# Tuning a nanobody against a clostridial HxlR-type protein

The target, an HTH hxlR-type domain-containing protein from Clostridia: MSSHENCPCMAQCPLNRALKLIGGKWKMQILCSLHNNGPTRYNQLKRTLDGVSNTVLAGALRELEVDGLVVRREFLEVPVRVEYDIAEQSRSLIPILDQLGRWCDSLSAEGGNTANSGDDPADNGGAAL

The starting binder, a 121-residue nanobody: QVQLVESGGGLVQAGGSLRLSCAASGFSSGMGIAAWYRQAPGKEREWVAAISSDGSETRYADSVKGRFTISRDNAKNTVYLQMNSLKPEDTAVYYCNVLILREGEEEKEYWGQGTQVTVSA

The predicted pose of the binder on its target:
Amino acid sequence: MSSHENCPCMAQCPLNRALKLIGGKWKMQILCSLHNNGPTRYNQLKRTLDGVSNTVLAGALRELEVDGLVVRREFLEVPVRVEYDIAEQSRSLIPILDQLGRWCDSLSAEGGNTANSGDDPADNGGAAL
Amino acid sequence: QVQLVESGGGLVQAGGSLRLSCAASGFSSGMGIAAWYRQAPGKEREWVAAISSDGSETRYADSVKGRFTISRDNAKNTVYLQMNSLKPEDTAVYYCNVLILREGEEEKEYWGQGTQVTVSA
């Protein structure tokens, strides 16, 4: 966990490399959406990602594709179409993103009752997680 | 503002060859999937060929396989249809169709005005 040679956690930190690949507001959401929904057309992906602009979505998809995390497939049938899908190497990232989301949920549960905790109201004497 | 201009049509005898061109302009990103369609008088428009954005994959209608070749030059934003061994049945108006994904816009299909190809018996 400590730095490698010449201070790797400062310059060559794996977390900094991860941020370069999947950082920002939309890249993780794109990956999760493609994993959950399978191959998706651009306009459908934009509708699923509430609030994303065309400029931001197109740029994020291009970067994800260049980085090998998303694949863009062209289908030469009638009518022609383009679909985006999660790349094979990105599948191992999905459980990690799920754990990150669960960690975020645990912060809400620490501060109060969660919306999806169904047993907390039934336990009159206990604190629930 | 996106414009597709077809050229290269004309009159040719059966067995002859023509090369159609479709030059695209007026967009900020690269030209995407491209296709050729044709429409003979009194018939529905039919698909002829398609090519992927990088040119690595092509598809052809059964009626033209082995005779027609679709290609592209992305430096010129131009798509071509080389038509060999032409038959009278190939007589039609040929249309260029391009799927362009532009920054800030939805996926959009664009069509040219068409170029006439006439094959005499």
């Amino acid at each position: 966990m400590s730095s490698h040679e010449n201070c790797p956690c400062m310059a060559q930190c794996p977390l900094n490399r991860a941020l370069k690949l999947i950082g920002g507001k939309w890249k993780m959401q794109i990956l999760c959406s493609l994993h959950n929904n399978g191959p998706t057309r651009y306009n459908q992906l934009k509708r699923t990602l509430d609030g994303v602009s065309n400029t931001v979505l197109a740029g994020a998809l291009r970067e994800l594709e260049v980085d090998g995390l998303v694949v863009r497939r062209e289908f030469l049938e009638v009518p022609v179409r383009v679909e985006y899908d999660i790349a094979e190497q990105s599948r191992s990232l999905i459980p990690i993103l799920d754990q990150l989301g669960r960690w975020c949920d645990s912060l809400s549960a620490e501060g109060g009752n969660t919306a999806n905790s169904g047993d907390d109201p039934a336990d009159n004497g206990g604190a629930a997680l | 503002q996106v414009q597709l201009v077809e050229s290269g049509g004309g009159l040719v005898q059966a067995g002859g060859s023509l090369r159609l061109s479709c030059a695209a302009s007026g967009f900020s990103s690269g030209m995407g999937i491209a296709a050729w369609y044709r429409q003979a008088p009194g018939k529905e428009r039919e698909w002829v060929a398609a090519i992927s954005s990088d040119g690595s994959e092509t598809r052809y209608a059964d009626s033209v396989k082995g005779r027609f070749t679709i290609s592209r030059d992305n430096a010129k934003n131009t798509v071509y249809l080389q038509m060999n061994s032409l038959k009278p049945e190939d007589t039609a108006v040929y249309y260029c169709n391009v799927l362009i994904l532009r920054e800030g816009e939805e996926e959009k299909e664009y069509w040219g005005q068409g170029t006439q190809v006439t094959v005499s018996a």

The starting nanobody sat on a target loop running from Leu76 to Val80 and on the strands flanking it, which carry Glu74 and Val82. Its CDR1, CDR2 and framework residue Trp47 covered this patch, while CDR3 reached the target's Arg41, Tyr42, Asn54 and Arg81. Residues are numbered sequentially along each chain, not by an antibody scheme.

All structures and outcomes here are model predictions, and none has been checked by experiment. Each round mutated the current lead, the best design so far, and was compared with it.

## Round 1: L101Q

Leu101, in the binder's CDR3, had no steady contact with the target. The L101Q variant was predicted to bind about as well, and the starting design remained the lead.

Glutamine only grazed the target's Tyr42 and Ala58, and binder Glu107 slipped off Tyr42. Position 101 was probably too peripheral in this pose for its polarity to matter.

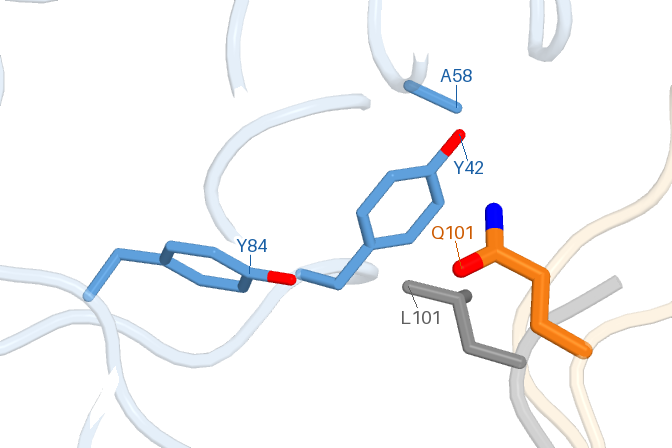
L101Q near target Tyr42, Ala58 and Tyr84, with the old side chain in gray, the new one in orange and target residues in blue. Throughout, dashed lines are the polar contacts of just the one model drawn; some don't hold up in repeat predictions, and the text doesn't count them.

## Round 2: T58A

Thr58, in CDR2, brushed the target's Leu76. T58A was modelled as neutral for binding and was not kept.

Alanine made the same faint contact, suggesting that threonine's hydroxyl and methyl groups added little. Elsewhere, binder Glu106 replaced Glu107 against target Tyr42.

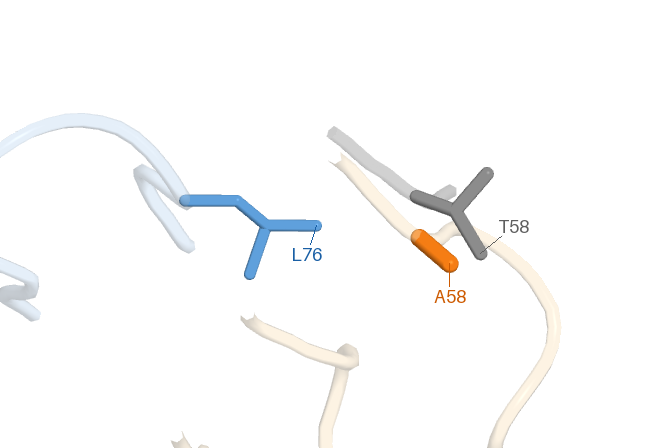
T58A beside target Leu76.

## Round 3: G104N

Gly104, in CDR3, made a backbone hydrogen bond to the target's Asn54. The model said G104N left the interface about as strong as before, so the lead was unchanged.

Asparagine merely skimmed target Asn54 and Thr55. The hydrogen bond disappeared, as did the salt bridge from binder Glu107 to target Arg41, so neither was apparently essential.

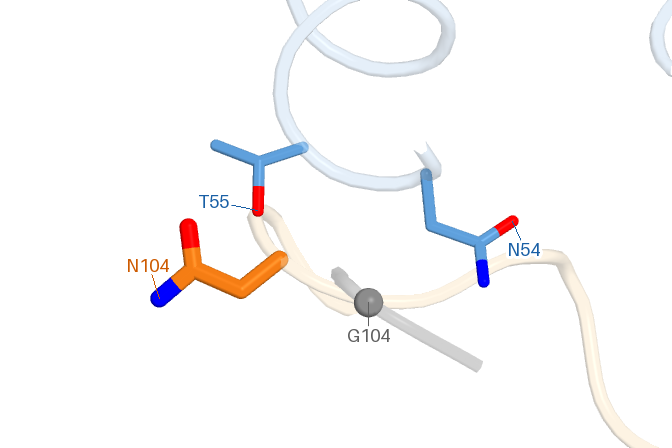
G104N next to target Asn54 and Thr55.

## Round 4: I33A

Ile33, in CDR1, lay against the target's Glu74, Leu76, Val80 and Val82. After I33A, the predicted affinity was higher, and this variant became the current lead.

The pose shifted. Ala33 still rested on Glu74 and Val80, and its backbone now hydrogen-bonded to Glu74. Binder Tyr37 reached target Val78, while binder Glu107 lost Arg41 and Tyr42. The branched isoleucine may have held the backbone away from the target's strand: a residue can touch many neighbors and still be too large.

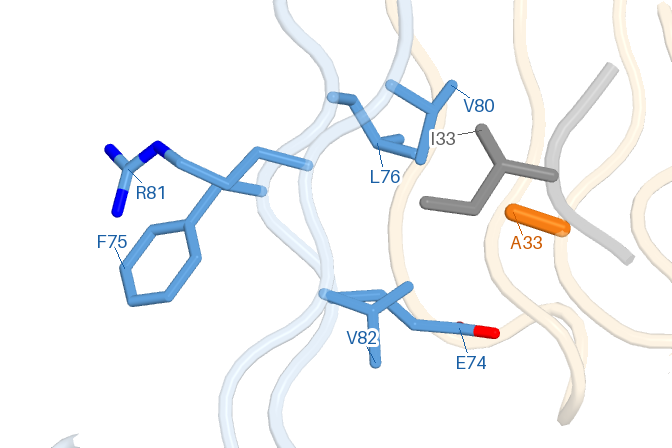
I33A among target Glu74, Leu76, Val80 and Val82.

## Round 5: G32A/S53D/G104H

In CDR1, Gly32 lightly touched the target's Arg72 and Glu74. Ser53, in CDR2, made backbone and side-chain hydrogen bonds to Glu74, and Gly104 skimmed target Tyr42, Asn43 and Asn54. Computed binding for G32A/S53D/G104H was far weaker, and the trio was dropped.

The model could not place this variant reliably, leaving no contacts to interpret. Aspartate beside the acidic Glu74 was a plausible culprit, but the three mutations could not be separated.

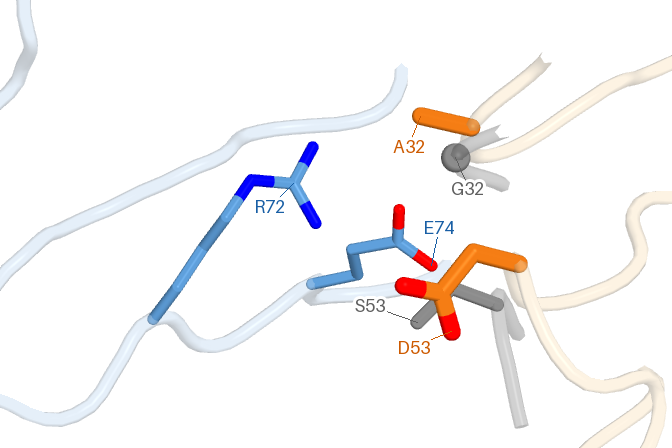
S53D and G32A with target Arg72 and Glu74.

## Round 6: G32R

Binder Gly32 sat at the fringe of target Arg72 and Glu74, with no side chain to offer. The G32R variant was predicted to bind better and took over as lead.

Arg32 formed a salt bridge with Glu65, on a target helix, and lay along Arg72. That brought two positive charges close together, but the new bridge and packing seemed to outweigh the repulsion.

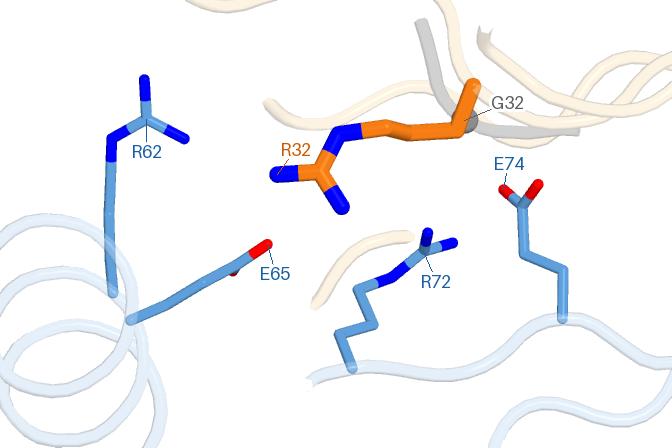
G32R amid target Arg62, Glu65, Arg72 and Glu74.

## Round 7: G104Y

In the current lead, Gly104 just brushed the target's Thr55. G104Y was computed to be unfavorable for binding, so glycine stayed.

The ring made only glancing contact with target Asn54 and Thr55, and binder Leu101 lost a contact it had by then formed with target Arg62. Since asparagine had been tolerated in the earlier pose, the trouble may have been tyrosine's greater bulk unsettling CDR3.

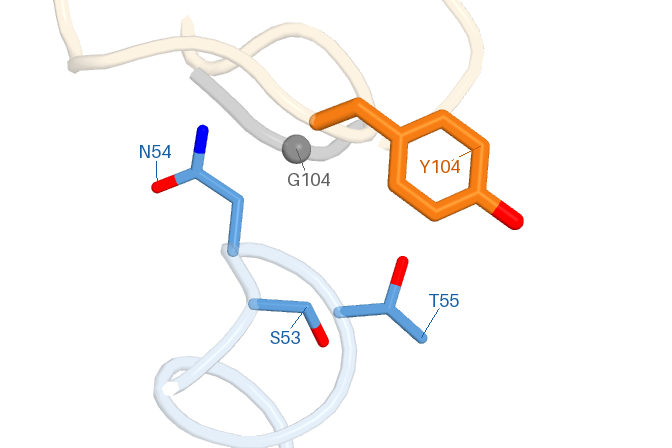
G104Y near target Ser53, Asn54 and Thr55, with the old binder laid onto the new pose.

## Round 8: S52N

Ser52, in CDR2, was in slight contact with the target's Glu74 and Leu76. According to the model, S52N left the strength of the interface much the same, and it was not adopted.

Asparagine settled against Glu74 without gaining a hydrogen bond. There seemed to be room for a slightly larger polar residue, but little reward.

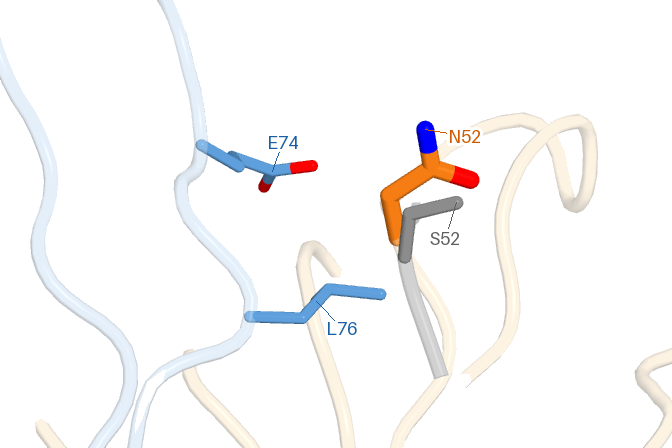
S52N beside target Glu74 and Leu76.

## Round 9: I51V

Ile51, also in CDR2, scarcely reached the target's Leu76. After I51V, the expected affinity was lower, and the lead kept isoleucine.

Valine grazed Leu76 in the same way, while binder Leu101 came away from target Arg62. The local contacts did not explain the decline, so any effect was probably indirect.

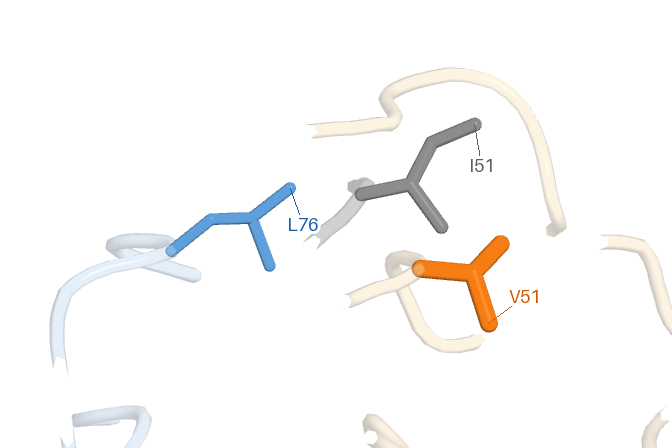
I51V near target Leu76.

## Round 10: E106Y

Glu106, in CDR3, rested on the target's Tyr42. The calculation for E106Y gave tighter binding, making it the new lead.

Tyr106 kept Tyr42 and extended to target Ala58 and Tyr84, although binder Leu99 lost its packing against target Val80. An aromatic ring probably suited this patch of two tyrosines and an alanine better than a charged carboxylate did.

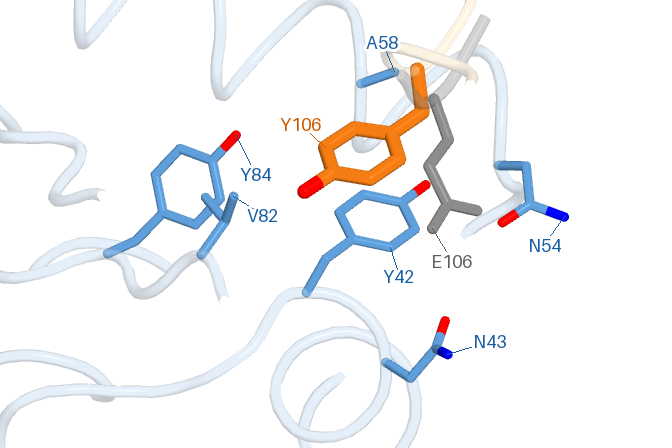
E106Y with target Tyr42, Ala58 and Tyr84.

## Round 11: I51V/E57Q/L101G

Ile51 grazed the target's Leu76, its CDR2 neighbor Glu57 grazed Glu74 and Leu76, and Leu101 leaned on target Arg62. The I51V/E57Q/L101G variant was predicted to bind better, and all three mutations were carried forward.

Gln57 nestled against Leu76, Val51 stayed marginal, and Gly101 had no steady contact. Binder Gly104 gained a backbone hydrogen bond to target Thr55. Removing a negative charge near Glu74 may have helped, as may a more flexible CDR3. No single mutation could be credited, and I51V alone had been a setback in an earlier lead.

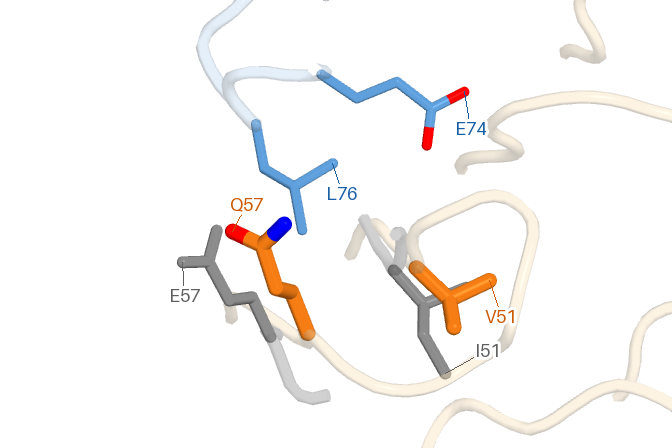
E57Q and I51V beside target Glu74 and Leu76.

## Round 12: V51T/S53D/E107D

Val51 brushed the target's Leu76, Ser53 hydrogen-bonded to target Arg72 and Glu74, and Glu107 now formed a salt bridge with Arg72. V51T/S53D/E107D was modelled as strongly unfavorable for binding and was discarded.

Thr51 remained marginal. Asp53 kept the backbone bond to Glu74 and paired with Arg72, but brought its charge close to target Glu65 and Glu74. Asp107 bridged target Arg62 and Arg72, while binder Tyr106 lost Ala58 and Tyr84. Repulsion and the lost tyrosine contacts probably outweighed the added salt bridges, though no mutation was isolated.

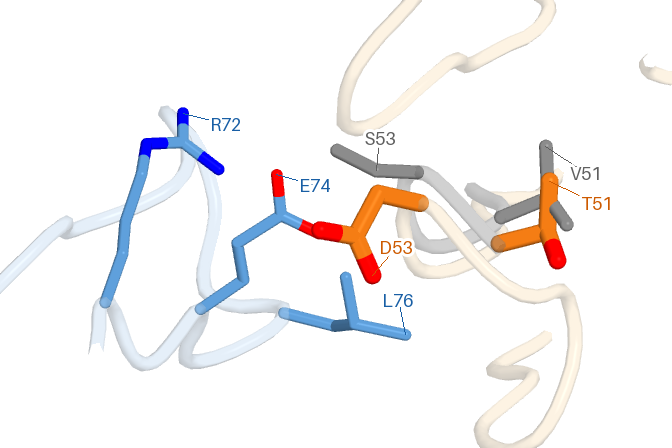
S53D and V51T near target Arg72, Glu74 and Leu76.

## Round 13: R32H

Binder Arg32 paired with target Glu65 and lay along Arg72, close to the positive charges of that residue and Arg62. The model said R32H greatly weakened the interface, so arginine was retained.

His32 touched and hydrogen-bonded to Arg72, but the salt bridge was gone. Histidine is shorter and mostly uncharged at neutral pH. As with glycine earlier, failing to pair with Glu65 probably mattered more than escaping the nearby arginines.

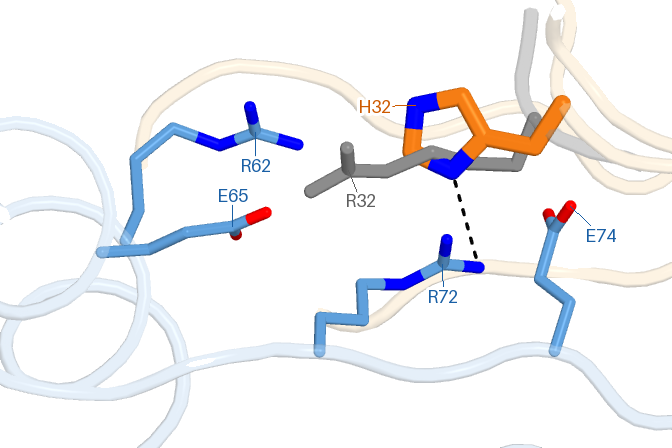
R32H amid target Arg62, Glu65, Arg72 and Glu74.

## Round 14: S29T

Ser29, in CDR1, made glancing contact with the target's Arg62. After S29T, the predicted affinity was about the same, and the current lead stood.

Threonine had no lasting contact with the target, suggesting that serine's light touch had been worth little.

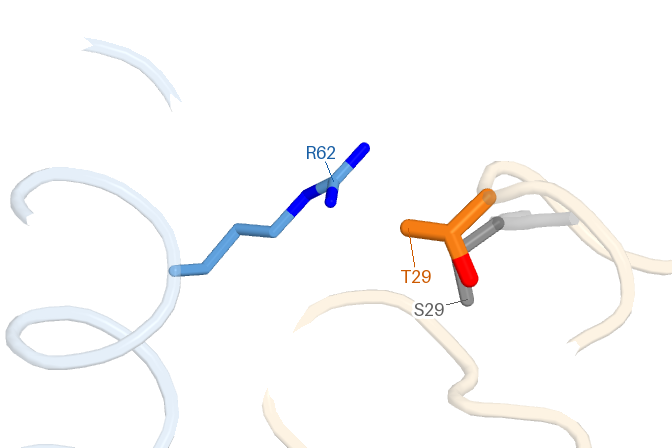
S29T near target Arg62.

## Round 15: S29D/S52K/G104S

Ser29 skimmed target Arg62, Ser52 skimmed target Glu74 and Leu76, and the backbone of Gly104 hydrogen-bonded to target Thr55. Computed binding for S29D/S52K/G104S was much weaker, and none of the three was kept.

Locally, things looked good. Asp29 formed a salt bridge with Arg62, Lys52 lay across Glu74 and Leu76 and bonded to the Glu74 backbone, and Ser104 preserved the Thr55 bond. However, binder Tyr106 lost its hydrogen bond and packing with target Tyr84. That loss may have been decisive, but which mutation caused it was unclear.

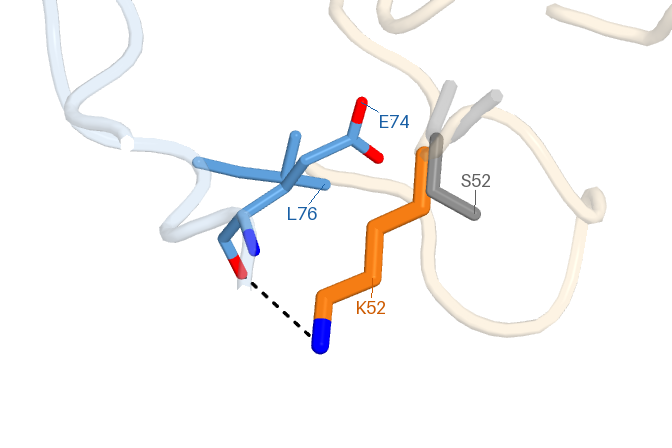
S52K beside target Glu74 and Leu76.

## Round 16: S29T/A50D/R59P

Ser29 lay at the edge of target Arg62. In CDR2, Ala50 and Arg59 both pressed against the target's Leu76, and Arg59 also hydrogen-bonded to its backbone. The S29T/A50D/R59P variant was predicted to bind far worse and was set aside.

No trustworthy pose emerged. S29T had been neutral alone, which pointed toward the other two. Aspartate would put a charge against a hydrophobic leucine, while proline would remove arginine's hydrogen bond and could distort the binder's strand.

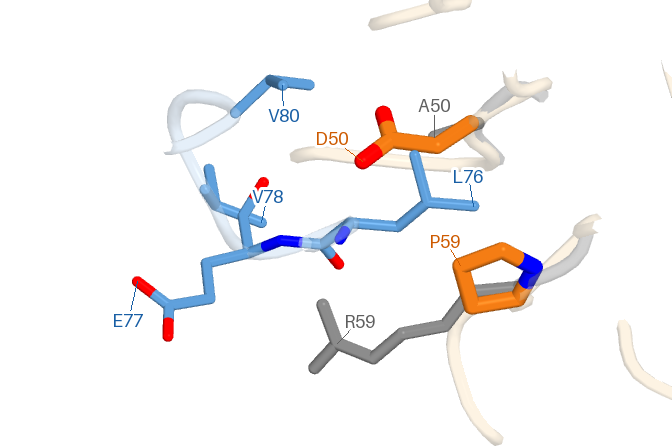
A50D and R59P by target Leu76, Glu77, Val78 and Val80, with the variant laid onto the earlier design's pose.

## Round 17: S29A

Binder Ser29 still only brushed the target's Arg62. S29A was computed to be neutral for binding, leaving the lead in place.

Like threonine, alanine made no steady contact, so the hydroxyl at this position appeared dispensable.

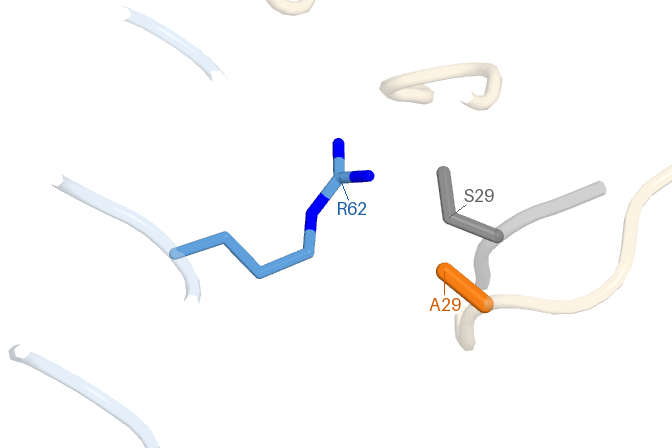
S29A near target Arg62.

## The final design

The best design was the lead from round 11, carrying G32R/I33A/I51V/E57Q/L101G/E106Y. It was predicted to bind far better than the starting nanobody, with a confidently modelled interface.

Its sequence: QVQLVESGGGLVQAGGSLRLSCAASGFSSGMRAAAWYRQAPGKEREWVAAVSSDGSQTRYADSVKGRFTISRDNAKNTVYLQMNSLKPEDTAVYYCNVLIGREGEYEKEYWGQGTQVTVSA

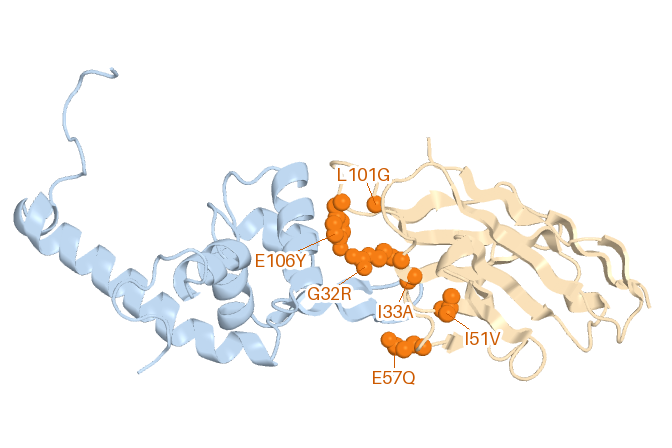
The whole final complex, with the target in pale blue, the binder in pale orange and the side chains that differ from the start as orange spheres.

## What this target wants

The predictions favored three individually tested features in the binder. One was a long, positive side chain at 32, where arginine reached target Glu65. Another was a small residue at 33, where alanine's backbone bonded to target Glu74. The third was tyrosine at 106, against target Tyr42, Ala58 and Tyr84.

Around these, the favored design covered the target's hydrophobic loop, with Ala50, Gln57 and Arg59 on Leu76, Trp47 on Val78, and Ala33 and Leu99 on Val80. Binder Ser53 offered a neutral hydroxyl to target Arg72 and Glu74, Glu107 paired with Arg72, and the Gly104 backbone bonded to target Thr55. Conservative or small substitutions at binder positions 29, 52 and 58 changed little.

The predictions argued against histidine at 32 and a bulky ring at 104. With less certainty, because they came only in combinations, they also disfavored aspartate at 50 or 53 and proline at 59. Extra salt bridges did not rescue variants in which binder Tyr106 lost hold of target Tyr84.